A phenylalanine sits on a short strand near the N-terminus of the target, a bacterial phage-related protein, next to helices that carry both leucines and charged side chains. The binder is a nanobody directed at this surface. Every structure here is a model, and each gain or loss in binding is a computational prediction that no measurement has confirmed.

Target sequence: MRFLGDSLQCLREFPEDARHDAGYQLDKVQRGEQPDDFKPMVSVGKGVEELRVTDDSGAYRVIYVARRADAVYVLHAFQKKTQATPKKDIDTAKRRFAQLQRGGK

Starting nanobody: QVQLVESGGGLVQPGGSLRLSCAASGFSISDLQIGWYRQAPGKQRELVARFIPGLLTYYADSVKGRFTISGDNAKNTVYLQMNSLKPEDTAVYYCNAKLLFPPVSVPDEDYWGQGTQVTVSS

Numbering runs sequentially along each chain, without an antibody numbering scheme. Mutations are always in the binder, and each design is built on the running best, initially the starting nanobody.

## Design 1: L55T and Y58K

Both mutations are in CDR2. Binder L55 nestles among target F3, L8, L11 and G23, while binder Y58 lies against target R31. As a result of the pair, predicted affinity decreases sharply.

The nanobody moves to a different pose, where T55 only grazes target D17 and D56 and K58 has no lasting partner. Threonine is probably too small and polar for the hydrophobic patch, and lysine may be repelled by target R31. The starting nanobody remains the running best.

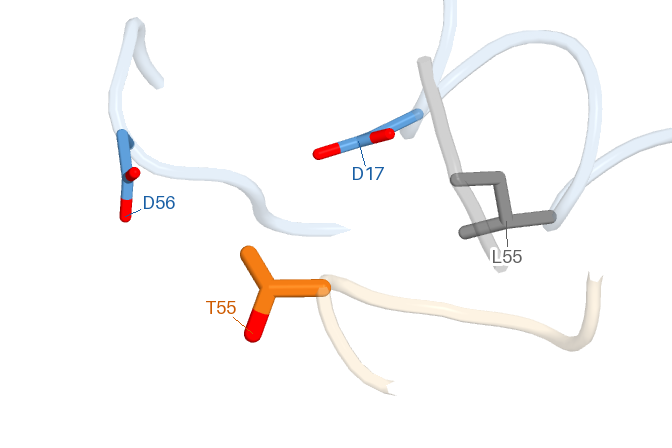
L55T near target D17 and D56, with the old binder overlaid on the new pose; in close-ups the old side chain is gray, the new one orange and target residues blue. Only one of the repeated predictions is pictured each time, with dashes for its possible hydrogen bonds; only those that persist from model to model count as bonds in the text.

## Design 2: L55Y and D108G

Tyrosine replaces binder L55 in that patch, and glycine replaces CDR3 D108, which touches target R2, D70 and A71. With these in place, binding is predicted to be far weaker than for the running best.

The model cannot place this nanobody reliably. Tyrosine may crowd the patch, while glycine removes an acid near target R2 and may loosen the loop. Neither is kept.

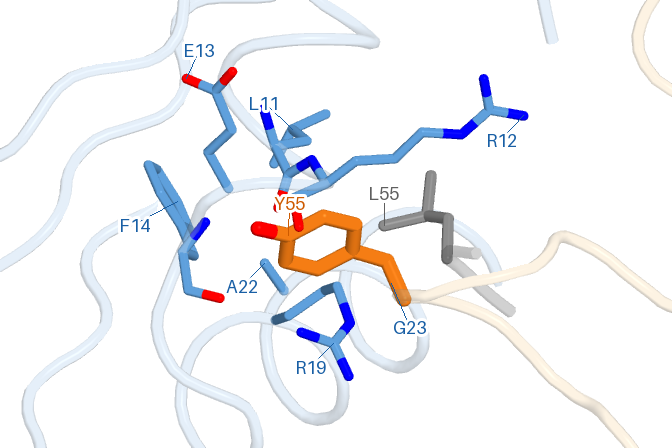
L55Y overlaid on the earlier pose, among target L11, R12, R19 and G23.

## Design 3: R50S and S105L

Binder R50, in CDR2, forms a salt bridge with target D27 and leans on target Q30. Binder S105, in CDR3, brushes target G103. Against the running best, this pair likely loses on predicted binding.

Neither new side chain holds a contact, although the backbone of binder L99 gains a hydrogen bond to target R2. The missing salt bridge is the simplest explanation, and both mutations are dropped.

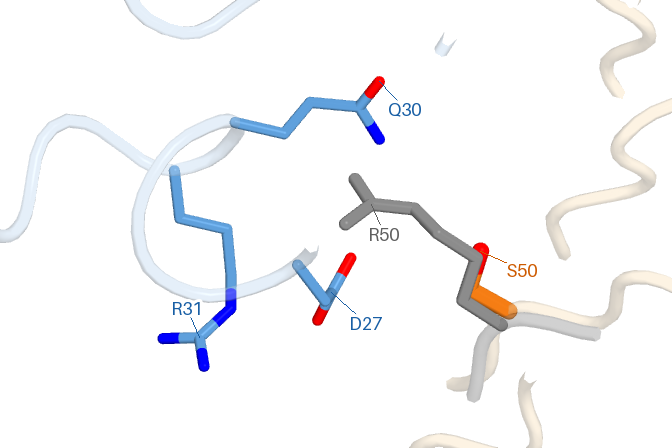
R50S beside target D27, Q30 and R31.

## Design 4: G54D and L99P

Binder G54, in CDR2, hydrogen-bonds through its backbone to target R19. Binder L99, in CDR3, makes only glancing contact with target M1 and R2. Modelled in complex with the target, the variant is seemingly a stronger binder.

D54 keeps the backbone bond and rests against target R12, while P99 stays peripheral. Contact with target L8 shifts from binder L55 to binder L100. An acid plausibly suits the neighbouring arginines, and proline may stiffen CDR3, but their effects cannot be separated. Both enter the running best.

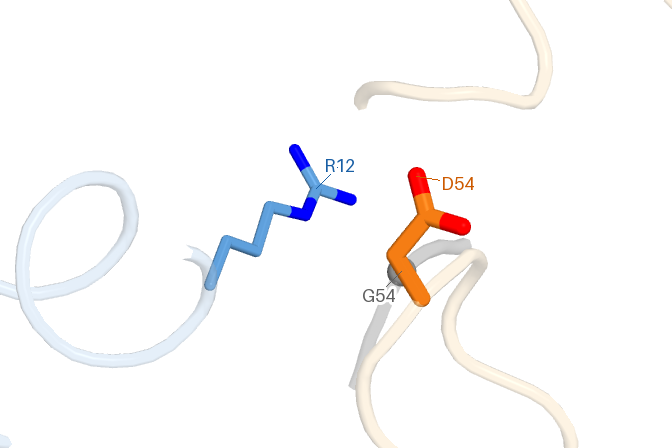
G54D beside target R12.

## Design 5: R50I and K98D

Binder R50 pairs with target D27 but also sits near the like charge of target R31. Binder K98, in CDR3, skims target M1 and D70. It seems from the model that this variant binds less strongly than the running best.

D98 gains a salt bridge to target R2, while I50 hardly reaches target D27 and Q30. Binder Q33 also loses its hydrogen bond to the target M1 backbone. The new bridge apparently does not repay these losses, and neither mutation stays.

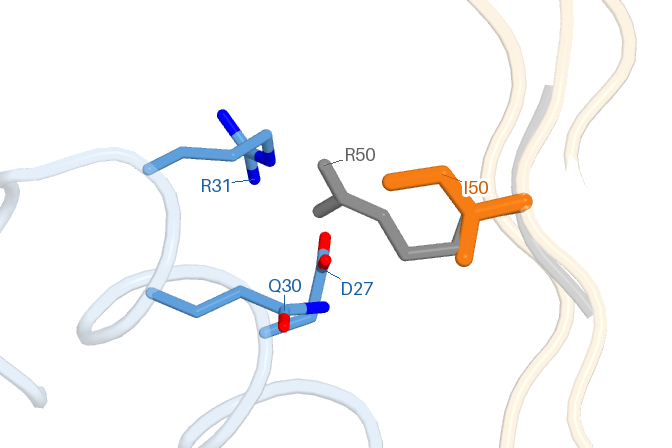
R50I beside target D27, Q30 and R31.

## Design 6: I52P and L56I

In CDR2, binder I52 rests on target M1 and binder L56 on target D27. The change seems to hurt predicted binding badly.

No dependable pose emerges, so contacts offer no explanation. Proline and a beta-branched isoleucine both restrict the backbone and could distort the turn carrying binder L55. Both are discarded.

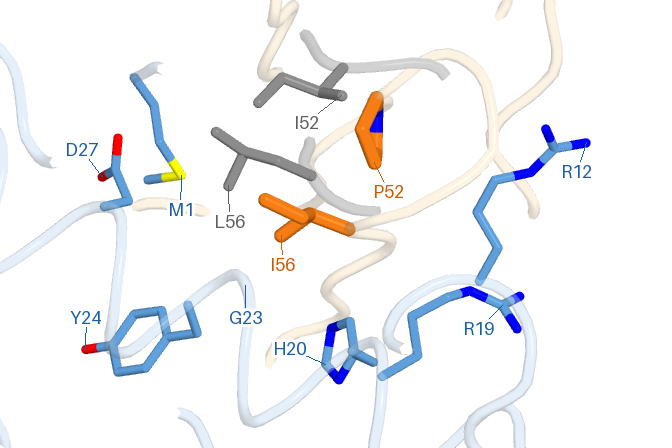
I52P and L56I with target M1, R19, G23, Y24 and D27.

## Design 7: Y58L and L100E

Binder Y58 lies across target D27 and R31. Binder L100, in CDR3, covers target F3 and L8 and shares a backbone hydrogen bond with that phenylalanine. As a result of these mutations, computed affinity falls steeply.

Again the placement is uncertain. Burying a glutamate against hydrophobic side chains is likely costly, and losing the ring at binder position 58 may add to the cost. The running best is unchanged.

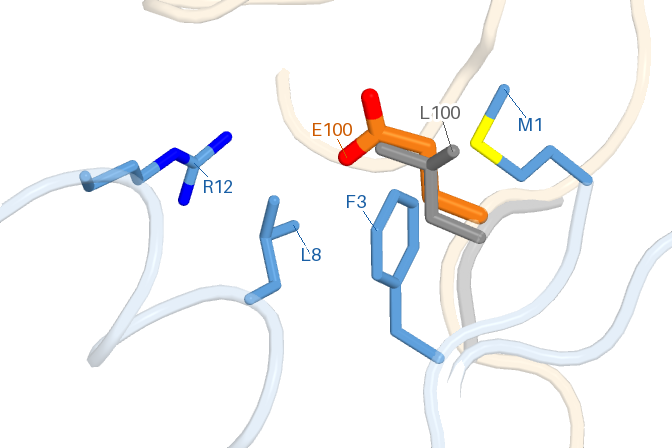
L100E among target M1, F3, L8 and R12.

## Design 8: P53Y and P102V

Binder P53, in CDR2, makes a backbone hydrogen bond to target R12, and binder P102, in CDR3, touches target R2. With both replaced, modelled binding is stronger than for the running best.

Y53 preserves its backbone bond. V102 reaches target R2, L4, Y73 and G104 and adds a backbone hydrogen bond with target F3, though binder F101 loses contact with that ring. Unlike proline, valine has an amide hydrogen to offer the target strand. This is an appealing explanation, but Y53 may also contribute. Both are carried forward.

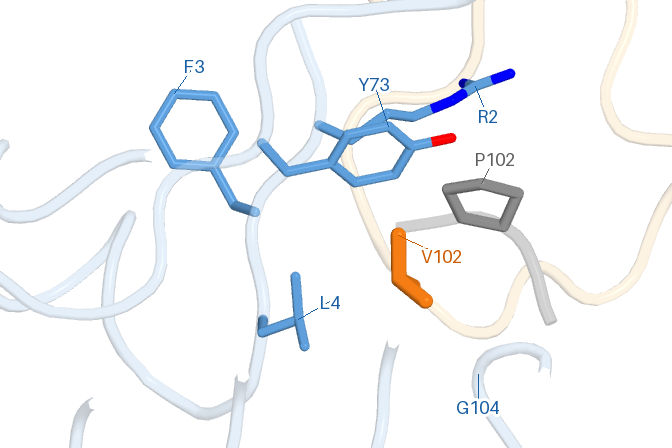
P102V with target R2, F3, L4, Y73 and G104, the old binder overlaid on the new pose.

## Design 9: L55Q and L56S

Binder L55 now sits among target F3, L11, R19 and G23, with binder L56 against target D27. Against the running best, the pair likely loses by a wide margin in predicted binding.

The model finds no trustworthy arrangement. Making both leucines polar presumably strips CDR2 of the hydrophobic surface it sets against the helices. Neither mutation is retained.

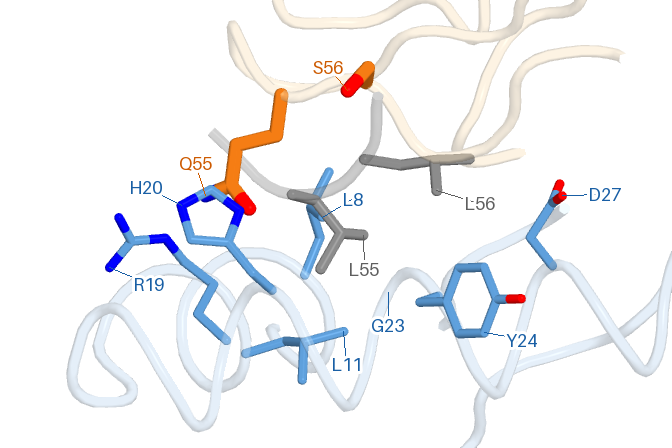
L55Q and L56S overlaid on the earlier pose, near target L11, R19, G23 and D27.

## Design 10: I52L and L55F

Both swaps are hydrophobic, affecting binder I52 on target M1 and binder L55 in its patch around target L11. In the modelled complex, this variant is seemingly a weaker binder.

L52 contacts target F3 instead, while F55 keeps target L11, R19 and G23 but misses F3. Binder D54 gains a salt bridge with target R12, yet binder Y53 and D54 lose their backbone bonds to target R12 and R19. The ring may nudge the loop out of place, suggesting that shape matters alongside hydrophobicity. Both are set aside.

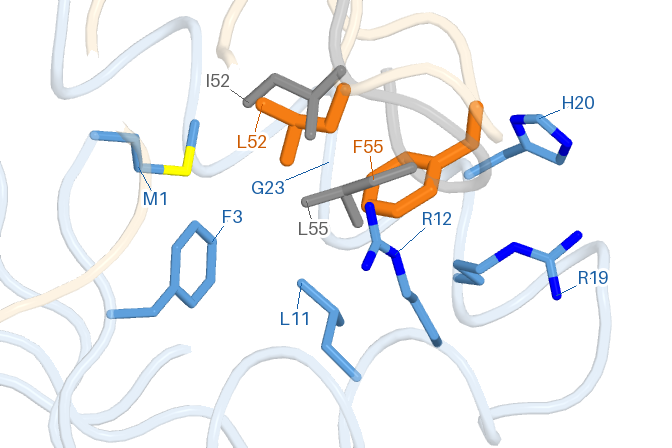
I52L and L55F with target M1, F3, L11, R19 and G23.

## Design 11: Y58F and V102L

Binder Y58 contacts target D27 and R31. Binder V102 bonds to the target F3 backbone and touches target R2, L4, Y73 and G104. It seems that the variant binds about as strongly as the running best in the prediction.

F58 keeps the same partners, so the hydroxyl looks dispensable. L102 retains the backbone bond and target L4 and Y73, which may be the contacts that matter most there. The running best stands.

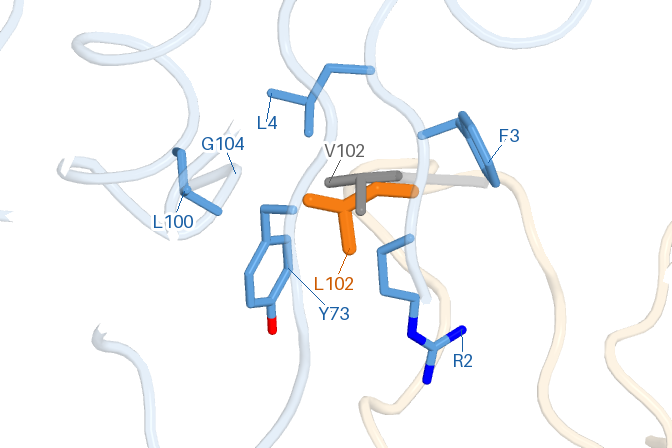
V102L with target R2, F3, L4 and Y73.

## Design 12: L100I and V102I

Binder L100 and V102 both hydrogen-bond to the target F3 backbone, with the leucine covering target F3 and L8 and the valine reaching target L4 and Y73. The change seems to hurt computed binding.

The isoleucines preserve nearly all the contacts, which leaves the loss unexplained. A subtle mismatch in shape is possible, and neither is adopted.

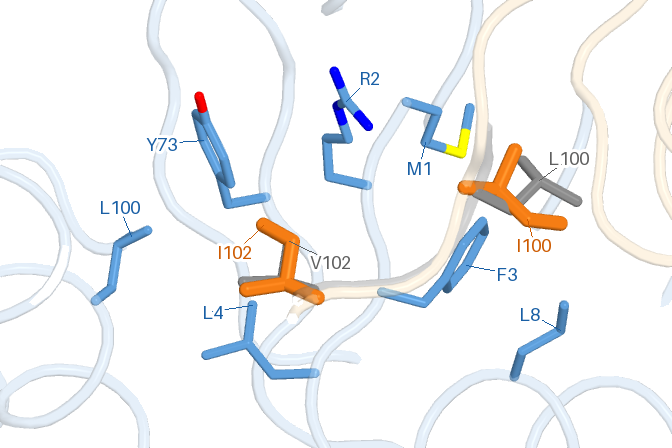
L100I and V102I along target R2, F3, L4, L8 and Y73.

## Design 13: L55P and F101Y

Binder L55 occupies the patch of target F3, L11, R19 and G23, and CDR3 F101 rests on target L8. As a result of the two mutations, predicted affinity drops greatly.

P55 only brushes target H20, and Y101 makes slight contact with target R2 and F3. Binder I52 leaves target M1, and binder S30 and Y53 lose their backbone bonds to target R12. Proline probably reshapes CDR2 and vacates the patch, though the tyrosine may share responsibility. Both are dropped.

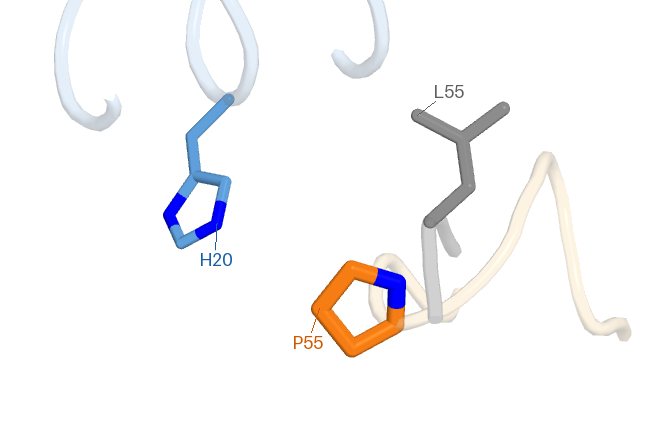
L55P near target H20, with the old binder overlaid on the new pose.

## Design 14: P99A and L100W

Binder P99 now makes a backbone hydrogen bond to target R2, beside binder L100 on target F3 and L8. With these mutations in place, binding is expected to be much weaker than for the running best.

Both positions keep their backbone bonds, and W100 spreads onto target R2 and R12. However, binder L55 loses target L11, binder F101 loses target L8, and binder V102 loses its bond to target F3. The bulky indole may push its neighbours away, and alanine may relax the loop. Neither stays.

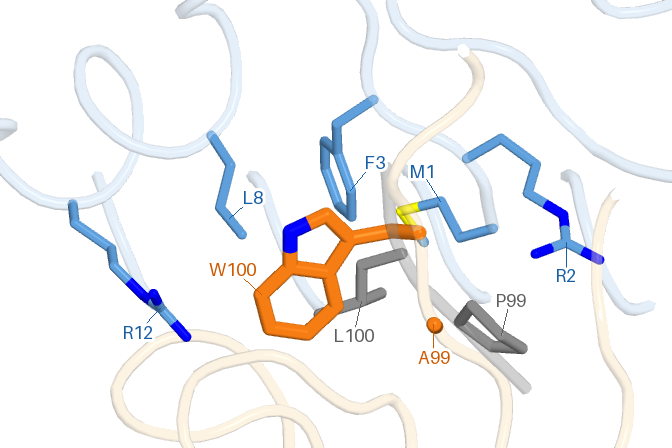
P99A and L100W with target M1, R2, F3, L8 and R12.

## Design 15: R50K and F101I

Binder R50 bridges to target D27, and binder F101 lies on target L8. Against the running best, the pair likely ties on predicted binding.

K50 keeps the salt bridge and I101 keeps target L8, although binder Q33 loses its hydrogen bonds to target M1 and Q30. Positive charge appears sufficient at binder position 50, and position 101 seems not to need a ring. The running best holds.

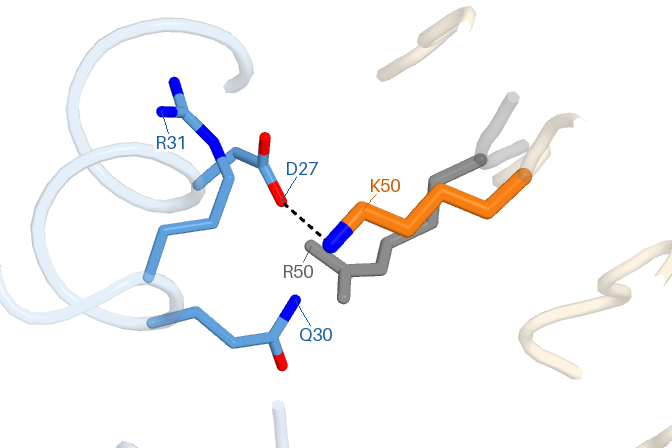
R50K beside target D27, Q30 and R31.

## Design 16: S30E and F101M

Binder S30, in CDR1, hydrogen-bonds through its backbone to target R12, while binder F101 contacts target L8. Modelled with the target, this variant is seemingly a stronger binder.

E30 and M101 keep those same contacts, so the source of the gain is unclear. Glutamate may benefit from the nearby positive charge, and flexible methionine may fit more closely. Both join the running best.

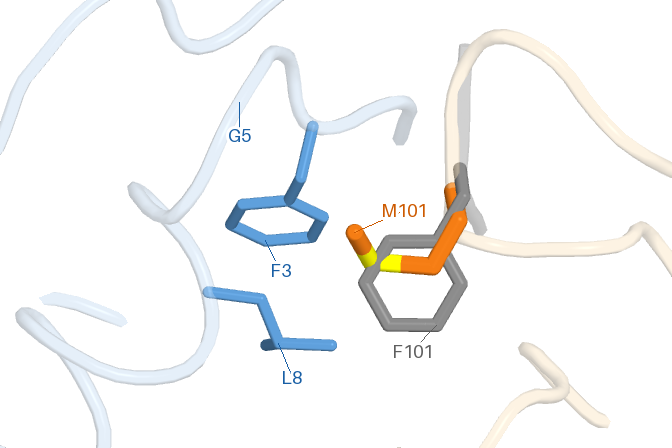
F101M beside target F3, G5 and L8.

## The final design

Design 16 is the best overall, carrying S30E, P53Y, G54D, L99P, F101M and P102V. It is predicted to bind far better than the starting nanobody, with a confidently modelled interface.

Final sequence: QVQLVESGGGLVQPGGSLRLSCAASGFSIEDLQIGWYRQAPGKQRELVARFIYDLLTYYADSVKGRFTISGDNAKNTVYLQMNSLKPEDTAVYYCNAKPLMVPVSVPDEDYWGQGTQVTVSS

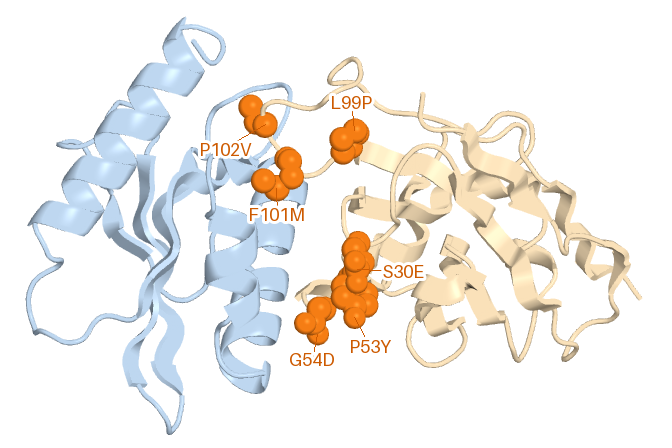
The final complex, with the target pale blue, the binder pale orange and side chains that differ from the start as orange spheres.

## What this target wants

The predictions favor a hydrophobic core around target F3, L8 and L11, carried by leucines at binder positions 55 and 100. Every design replacing either one is predicted to lose, though always alongside a second mutation. They also favor a CDR3 backbone free to pair with target F3, with valine or leucine at binder position 102 facing target L4 and Y73, and a hydrophobic residue such as methionine at 101 against target L8.

Around that core, the models prefer arginine or lysine at binder position 50 for target D27, an aromatic ring at 58 for target R31, and acids at 30 and 54 near target R12 and R19. Binder Y53 and P99 belong to improved designs, but their individual value is unknown.

The predictions disfavor polar, charged or bulky replacements for the core leucines, proline at binder positions 52 or 55, and loss of the salt bridge to target D27.